# Side-chain replacements in a nanobody against a DUF3802 protein

The target was a DUF3802 domain-containing protein from Oceanospirillales.

Target sequence: MNNSSIADVIEIICELSKILDDVYWEANSCEEKDRVYNLASILNAEFIELSKVSVQDHHFNYEVISVSQEALKQALTLFQQQVPKQVRRQTTLSRLNATLHQLIVALTT

Starting nanobody, numbered sequentially along the chain: QVQLQESGGGLVQPGGSLRLSCAASGTIFFLHSMGWYRQAPGKERELVASISSRGSTNYAESVEGRFTISRDNVKNTLYLQMNSLKPEDTAMYYCRDEKYDSWGQGTQVTVSS

Structure prediction before any mutation:
């Protein structure tokens, strides 16, 4: 469904970024850190574009700006397959999975 | 671990300019608030300027209008442009990652005729 607003997605991206920072801190290898850093970078690029949108327009339906919607979905799906396996703390893992799901759903038309 | 390395300090005449740099590694730089602090001999370390992860800035009153903090999230580098330097700006300048309370080694700025 296309019910997610720009305001909703900004909040989801901010929350996911905070979770990714925790996952990065907890990672045991450069490869694990790189996977987290890569997604965080993609989300940051999207956030930068969203920050250019007037606050008055934040109620409009969200559409991906910085990349294609399919490219963002693929990056999230790949991350979801690989990175939760490295997360040791259950509260971090639960929040990661929930927030990833929220963002993936927001990308469906 | 977070590693911060400052550079760009030196000796400069009053009214001159310097640009400090701080290279960051071991962290997701663009997610963290960063700050420049300074400590003159015999004084406490004080905040000079800070910049949030989203780019909002804050300045000490003593430097506002003369100093500009900025960041390059691609190069993972924090900057401090210092214009109209005064002898009272003489200090060791430190970069800080505000989230992890991590500090660089410092770079000396000396403003003297």
């Amino acid at each position: 469904m296309n019910n997610s607003s720009i305001a909703d997605v900004i909040e989801i991206i901010c929350e996911l970024s905070k979770i990714l920072d925790d996952v990065y801190w907890e990672a045991n290898s450069c490869e694990e850190k790189d996977r987290v850093y890569n997604l965080a970078s993609i989300l940051n690029a999207e956030f930068i574009e969203l920050s250019k949108v007037s606050v008055q327009d934040h109620h409009f339906n969200y559409e991906v700006i910085s990349v294609s919607q399919e490219a963002l979905k693929q990056a999230l799906t790949l991350f979801q397959q690989q990175v939760p396996k490295q997360v040791r703390r259950q509260t971090t893992l639960s929040r990661l999975n929930a927030t990833l799901h929220q963002l993936i759903v927001a990308l469906t038309t | 671990q977070v590693q911060l390395q400052e550079s760009g300090g030196g000796l400069v005449q009053p009214g001159g300019s310097l640009r400090l740099s701080c290279a960051a590694s071991g962290t997701i730089f663009f997610l963290h608030s960063m700050g420049w602090y300074r400590q003159a001999p015999g004084k406490e370390r004080e905040l000079v300027a800070s910049i949030s992860s989203r780019g909002s800035t804050n300045y000490a009153e003593s430097v506002e209008g003369r100093f500009t903090i900025s960041r390059d999230n691609v190069k993972n580098t924090l900057y401090l442009q210092m214009n109209s330097l005064k002898p009272e700006d003489t200090a060791m300048y430190y970069c800080r990652d505000e989230k992890y309370d991590s500090w660089g080694q410092g770079t000396q700025v000396t403003v003297s005729s």

All structures and outcomes below were predicted by computation, not measured.

## 1. Leu31Phe

Leu31, in the binder's CDR1 loop, rested against the target's Asp21. With phenylalanine there, the design was predicted to bind far worse, and it could not be placed reliably on the target. The rigid ring may have been too bulky for the space.

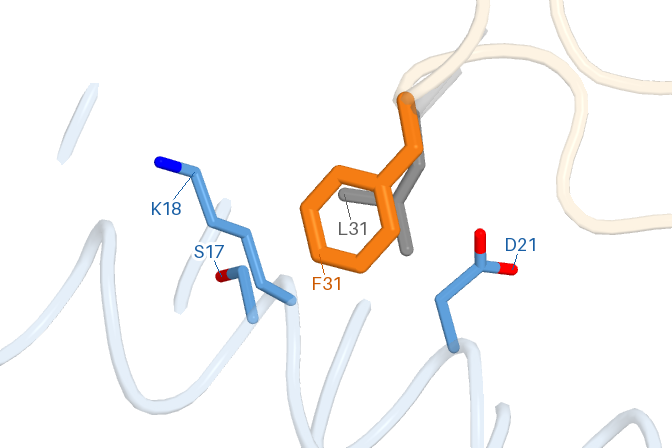
Leu31Phe overlaid on the earlier pose, with the old side chain gray, the new one orange, and target Ser17, Lys18 and Asp21 blue. These views use one predicted model apiece and draw its polar contacts as dashes; the text goes by what most predictions agree on, which may be fewer bonds.

## 2. Gly26Lys + Leu31Pro + Arg54Phe

In the starting binder, Gly26 grazed target Tyr24, Leu31 met Asp21, and Arg54 in CDR2 lay against Phe47. The combination ranked far lower. No dependable binding arrangement emerged. Adding proline or losing glycine could have distorted CDR1, but no single replacement could be blamed.

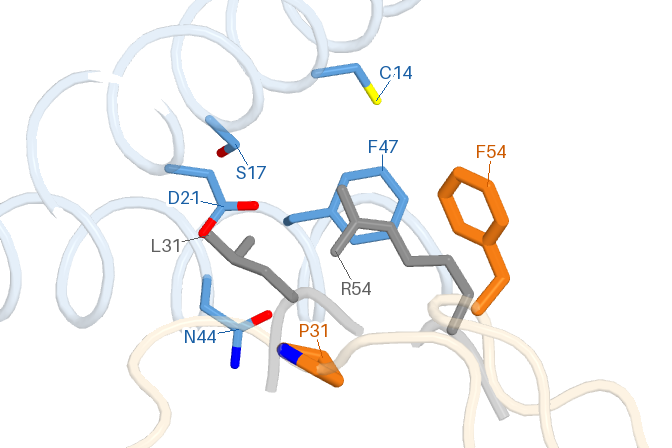
Arg54Phe and Leu31Pro overlaid on the earlier pose, near target Ser17, Asp21, Asn44 and Phe47.

## 3. Phe30Trp + Arg54Ser + Lys99Arg

The binder's Phe30 covered a helical patch formed by target Tyr37, Ala40, Ser41 and Asn44. Arg54 touched target Phe47, and Lys99 in CDR3 formed a salt bridge with target Asp21. This variant was predicted to bind far more tightly and became the current lead.

Trp30 covered the same patch, while Ser54 made no lasting contact. Arg99 paired with both target Asp21 and Asp22, and binder Tyr100 gained a hydrogen bond to the Asp21 backbone. Tryptophan's larger ring and arginine's broader charged group were plausible contributors, though their effects were not separated.

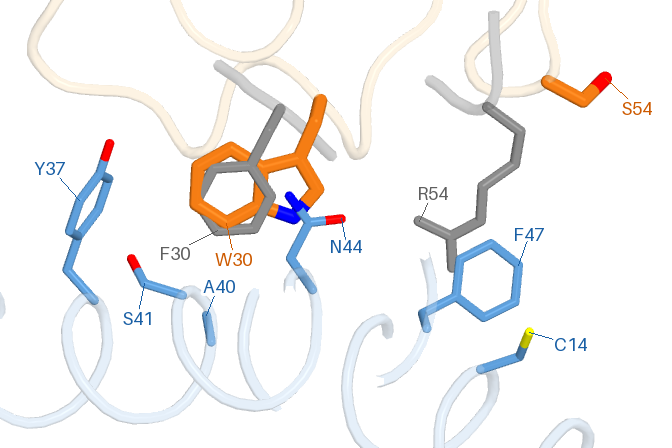
Phe30Trp and Arg54Ser, with target Tyr37, Ala40, Ser41, Asn44 and Phe47.

## 4. Gly26Thr + Trp30Thr + Tyr100Asn

In the current lead, Gly26 skimmed target Tyr24, Trp30 covered the Tyr37 patch, and Tyr100 hydrogen-bonded to Asp21 while leaning on Trp25. Together the replacements were expected to hurt badly. The binder's placement became uncertain, perhaps because two aromatic surfaces had given way to small polar groups.

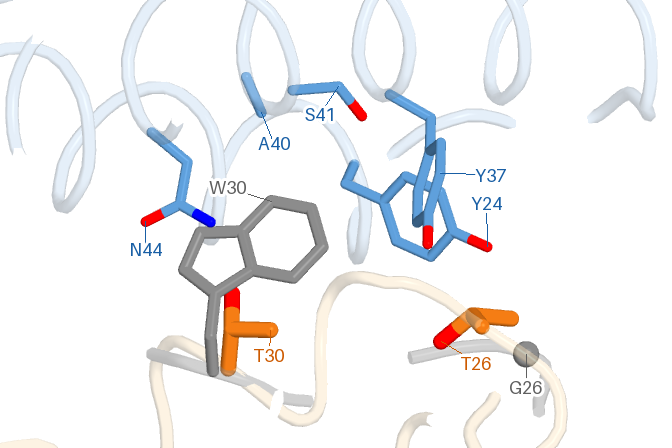
Trp30Thr and Gly26Thr overlaid on the earlier pose, beside target Tyr24, Tyr37, Ala40, Ser41 and Asn44.

## 5. Leu31Ala

The binder's Leu31 now touched target Ser17 as well as Asp21. Trimming it to alanine was predicted to weaken binding greatly and left no trustworthy model of the complex. Taken with the phenylalanine result, this suggested a space fitted to leucine's size and shape.

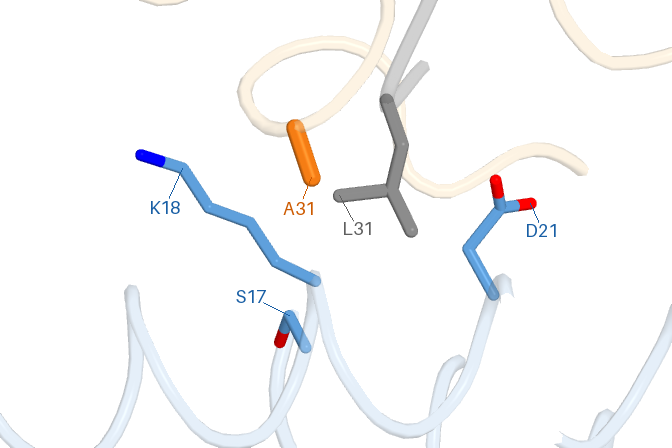
Leu31Ala, with target Ser17, Lys18 and Asp21.

## 6. Thr27Ala

Thr27 in CDR1 only brushed target Tyr24 and Tyr37. The alanine variant ranked far below the current lead, with no reliable placement. Such light contacts did not explain so large a loss.

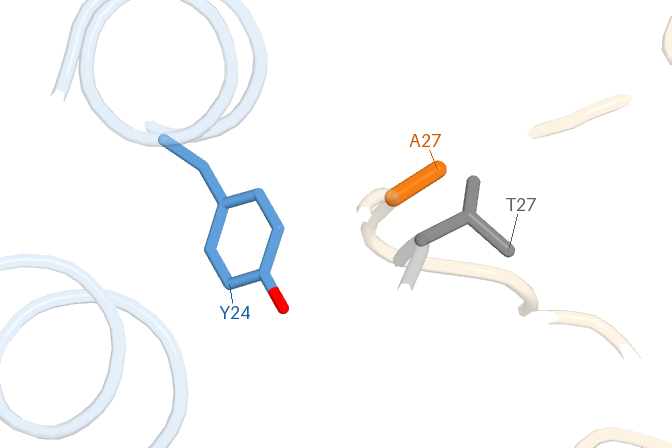
Thr27Ala beside target Tyr24.

## 7. Thr27Ile

The same binder threonine, at the edge of target Tyr24 and Tyr37, became isoleucine, which is also branched but has no hydroxyl. Predicted binding was far weaker, and the complex was again uncertain. Since both a smaller and a larger nonpolar residue fared badly, the hydroxyl may have helped to shape CDR1.

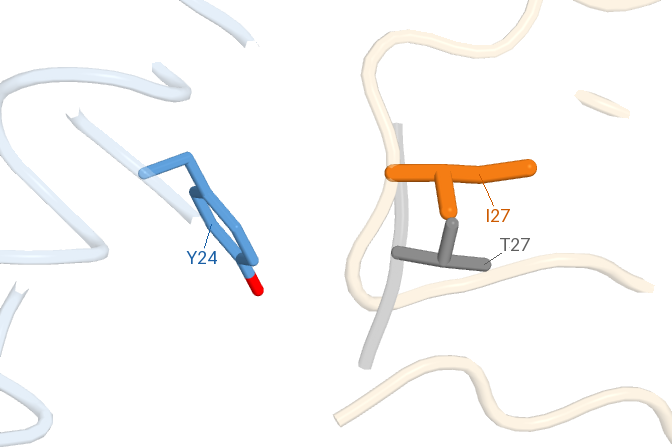
Thr27Ile beside target Tyr24.

## 8. Tyr100Ile

Tyr100 in CDR3 hydrogen-bonded to the backbone and side chain of target Asp21 and lay against Trp25. The replacement was predicted to bind much worse. Ile100 still touched Trp25, but the hydrogen bonds vanished and the binder shifted. Nonpolar contact alone was apparently insufficient here.

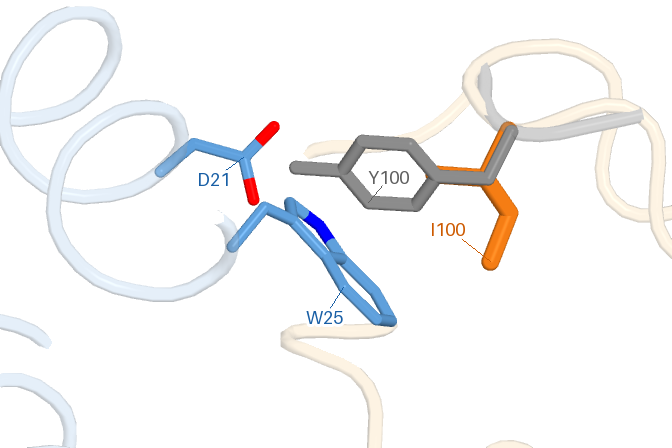
Tyr100Ile, with target Asp21 and Trp25.

## 9. Tyr100Arg

Arginine next replaced the binder's Tyr100, the link to target Asp21 and Trp25. This was predicted to strengthen binding, and the variant became the current lead. Arg100 kept the backbone hydrogen bond and the Trp25 contact while adding salt bridges to target Asp21 and Asp22. Its long side chain probably preserved the packing while bringing positive charge to an acidic surface.

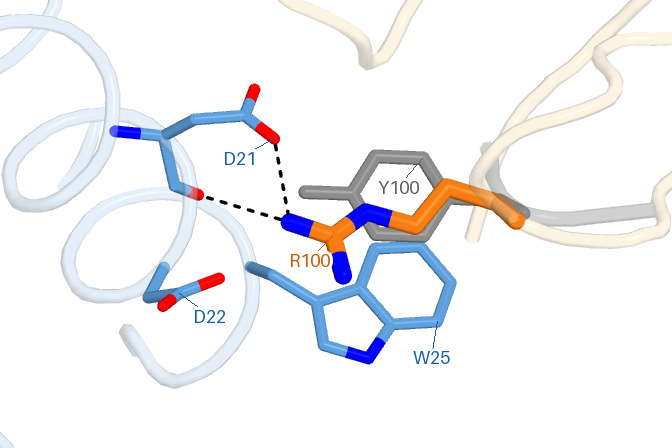
Tyr100Arg, with target Asp21, Asp22 and Trp25.

## 10. Trp30Tyr

The binder's Trp30 spanned target Tyr37, Ala40, Ser41 and Asn44. Tyrosine in its place ranked far lower and gave no convincing arrangement of the two proteins. A single ring with a polar tip may have covered the helix less well than tryptophan's fused rings.

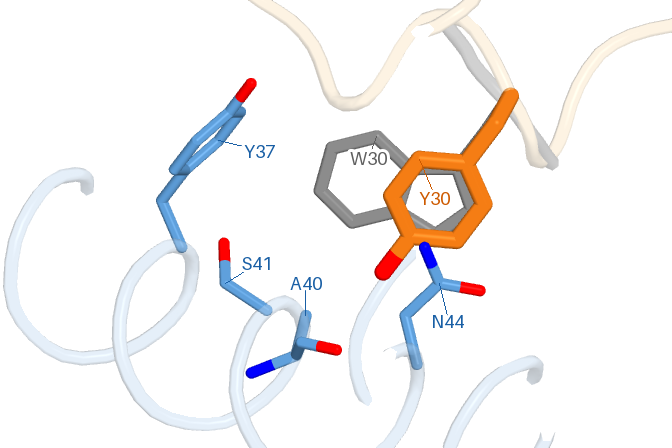
Trp30Tyr overlaid on the earlier pose, against target Tyr37, Ala40, Ser41 and Asn44.

## 11. Trp30His

Histidine replaced binder Trp30 over the same target patch. The design was predicted to bind far more weakly, and its contacts could not be established. Histidine is smaller and more polar, which suggested that the site needed a broad, largely nonpolar face.

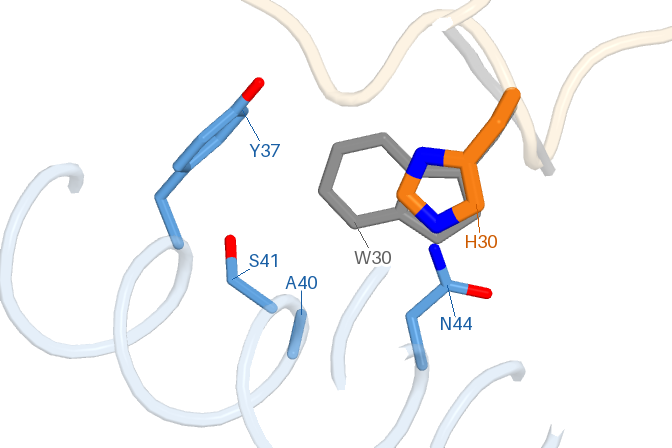
Trp30His overlaid on the earlier pose, against target Tyr37, Ala40, Ser41 and Asn44.

## 12. Thr27Tyr + Trp30Met + Arg100Tyr

On the binder, Thr27 lightly touched target Tyr24 and Tyr37, Trp30 covered the Tyr37 patch, and Arg100 engaged Asp21, Asp22 and Trp25. This set was expected to hurt severely. No reliable complex resulted. Tyrosine had already ranked below arginine at position 100, and losing the threonine and tryptophan may have compounded the cost.

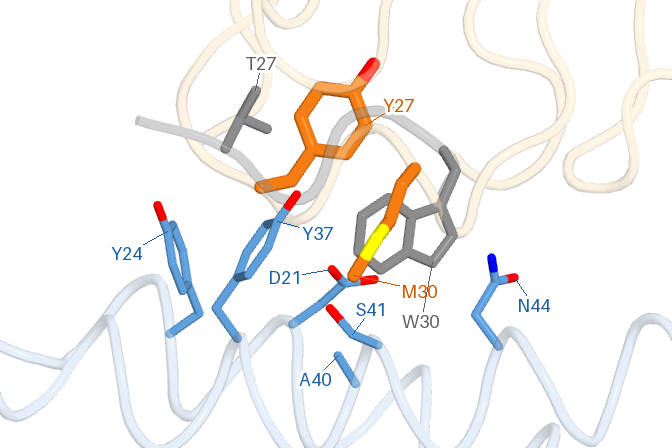
Trp30Met and Thr27Tyr, with target Asp21, Tyr24, Tyr37, Ala40, Ser41 and Asn44.

## 13. Asp101Ser

Asp101 in CDR3 had no persistent contact with the target. Predicted binding was about the same with serine, so the current lead kept aspartate. Ser101 made no stable contact either, and the charge at this position seemed to matter little.

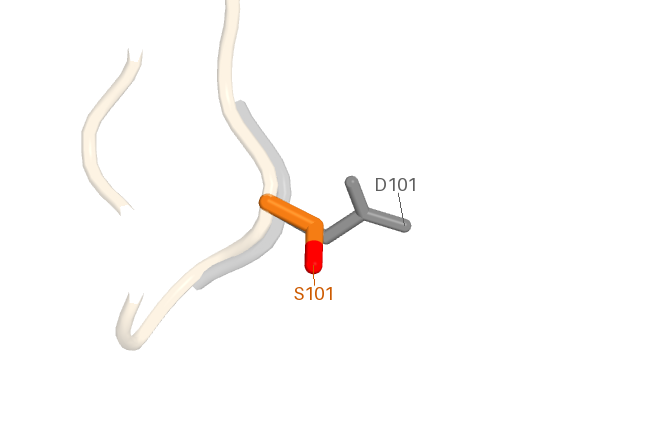
Asp101Ser, with no target residue close enough to draw.

## 14. Ser52Asp

Ser52 in CDR2 did not consistently touch the target. The aspartate variant ranked higher and was carried forward as the current lead. Asp52 also lacked a regular target partner, but the binder's framework residue Asn76 regained a hydrogen bond to target Tyr37 seen in the starting design. The benefit may have been indirect, through a small adjustment of the neighboring loops.

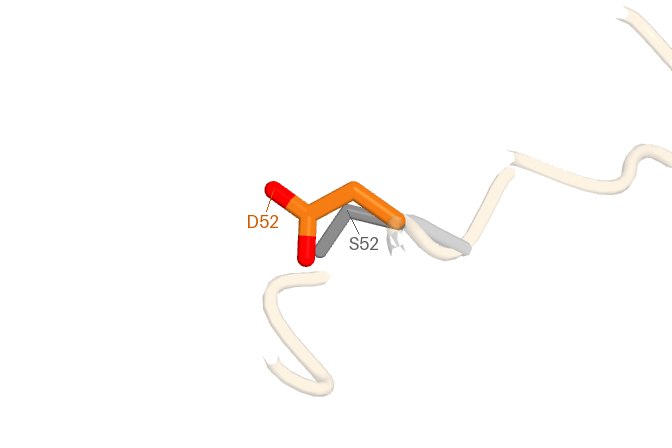
Ser52Asp, with no target residue close enough to draw.

## 15. Ile28Leu

Ile28 in CDR1 sat against target Tyr24 and Tyr37. Its isomer leucine was predicted to weaken binding. Leu28 kept both contacts and also reached target Asp21, but binder Asn76 lost its hydrogen bond to Tyr37. Moving the side chain's branch point may have disturbed the fit around that tyrosine.

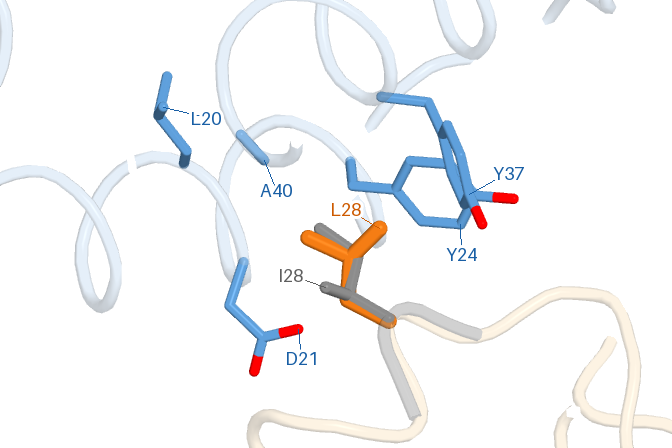
Ile28Leu, with target Leu20, Asp21, Tyr24, Tyr37 and Ala40.

## 16. Trp30Phe + Asp52Ser + Arg99Lys

This trial restored three starting residues in the binder. Trp30 had covered the target's Tyr37 patch, Asp52 had no lasting contact, and Arg99 had paired with target Asp21 and Asp22. The variant was predicted to bind worse. Phe30 touched the same residues with a smaller ring, Ser52 remained unengaged, and Lys99 reached only Asp21. Any of the three could have contributed.

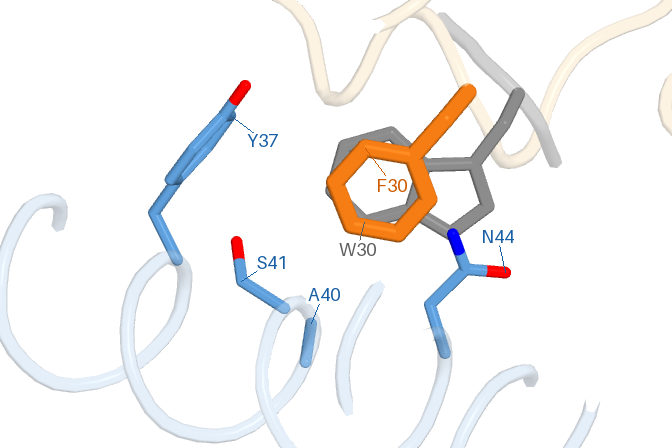
Trp30Phe, with target Tyr37, Ala40, Ser41 and Asn44.

## 17. Thr27Ile + His32Asn + Arg99Leu

The binder's Thr27 grazed target Tyr24 and Tyr37, His32 touched and hydrogen-bonded to Asp21, and Arg99 bridged Asp21 and Asp22. The combination ranked far lower and could not be positioned with confidence. Thr27Ile had been very costly alone, and leucine could form no salt bridges, so the effect of His32Asn remained unknown.

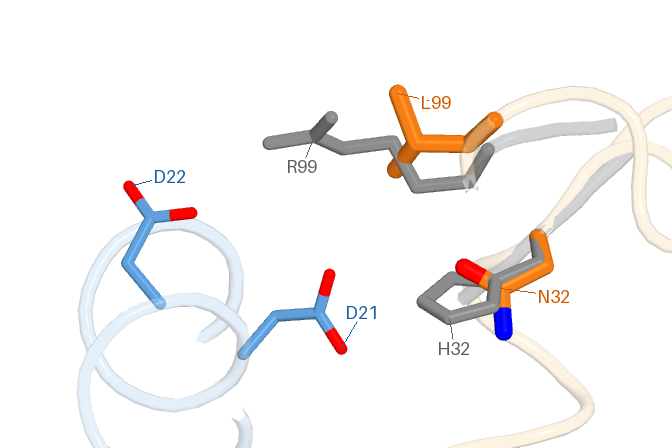
Arg99Leu and His32Asn overlaid on the earlier pose, beside target Asp21 and Asp22.

## The final design and what the predictions favored

The best design carried Phe30Trp + Ser52Asp + Arg54Ser + Lys99Arg + Tyr100Arg. It was predicted to bind far better than the starting nanobody, with a confidently modelled interface.

Final sequence: QVQLQESGGGLVQPGGSLRLSCAASGTIFWLHSMGWYRQAPGKERELVASIDSSGSTNYAESVEGRFTISRDNVKNTLYLQMNSLKPEDTAMYYCRDERRDSWGQGTQVTVSS

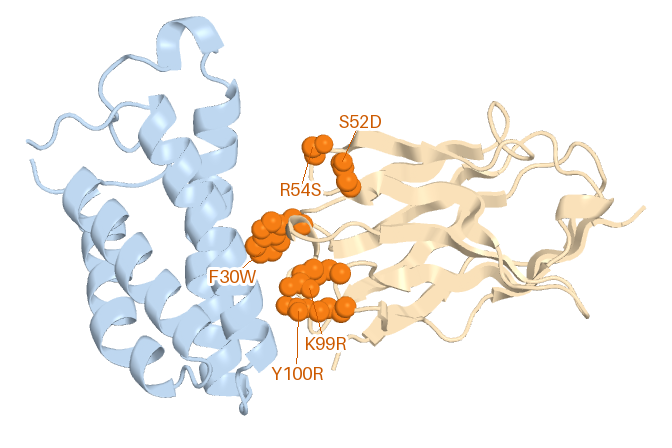
The final complex, with the target pale blue, the binder pale orange, and side chains that differ from the start as orange spheres.

The predictions favored a binder that engaged two helical patches. At target Asp21, Asp22 and Trp25, they favored long, positively charged hydrogen-bond donors: arginine at binder position 100 and, on evidence from combined replacements only, at 99. Binder His32 supplied another hydrogen bond to Asp21. Over target Tyr37, Ala40, Ser41 and Asn44, they favored a broad aromatic side chain at position 30, with tryptophan far ahead of tyrosine or histidine.

Around these anchors, the preferred binder kept Leu31 against target Ser17 and Asp21, Ile28 against Tyr24 and Tyr37, and Asn76 bonded to Tyr37. Thr27 and Asp52 were favored despite little or no direct contact. The replacements to avoid were alanine or isoleucine at 27, leucine at 28, smaller polar rings at 30, alanine or phenylalanine at 31, and a purely nonpolar side chain such as isoleucine at 100.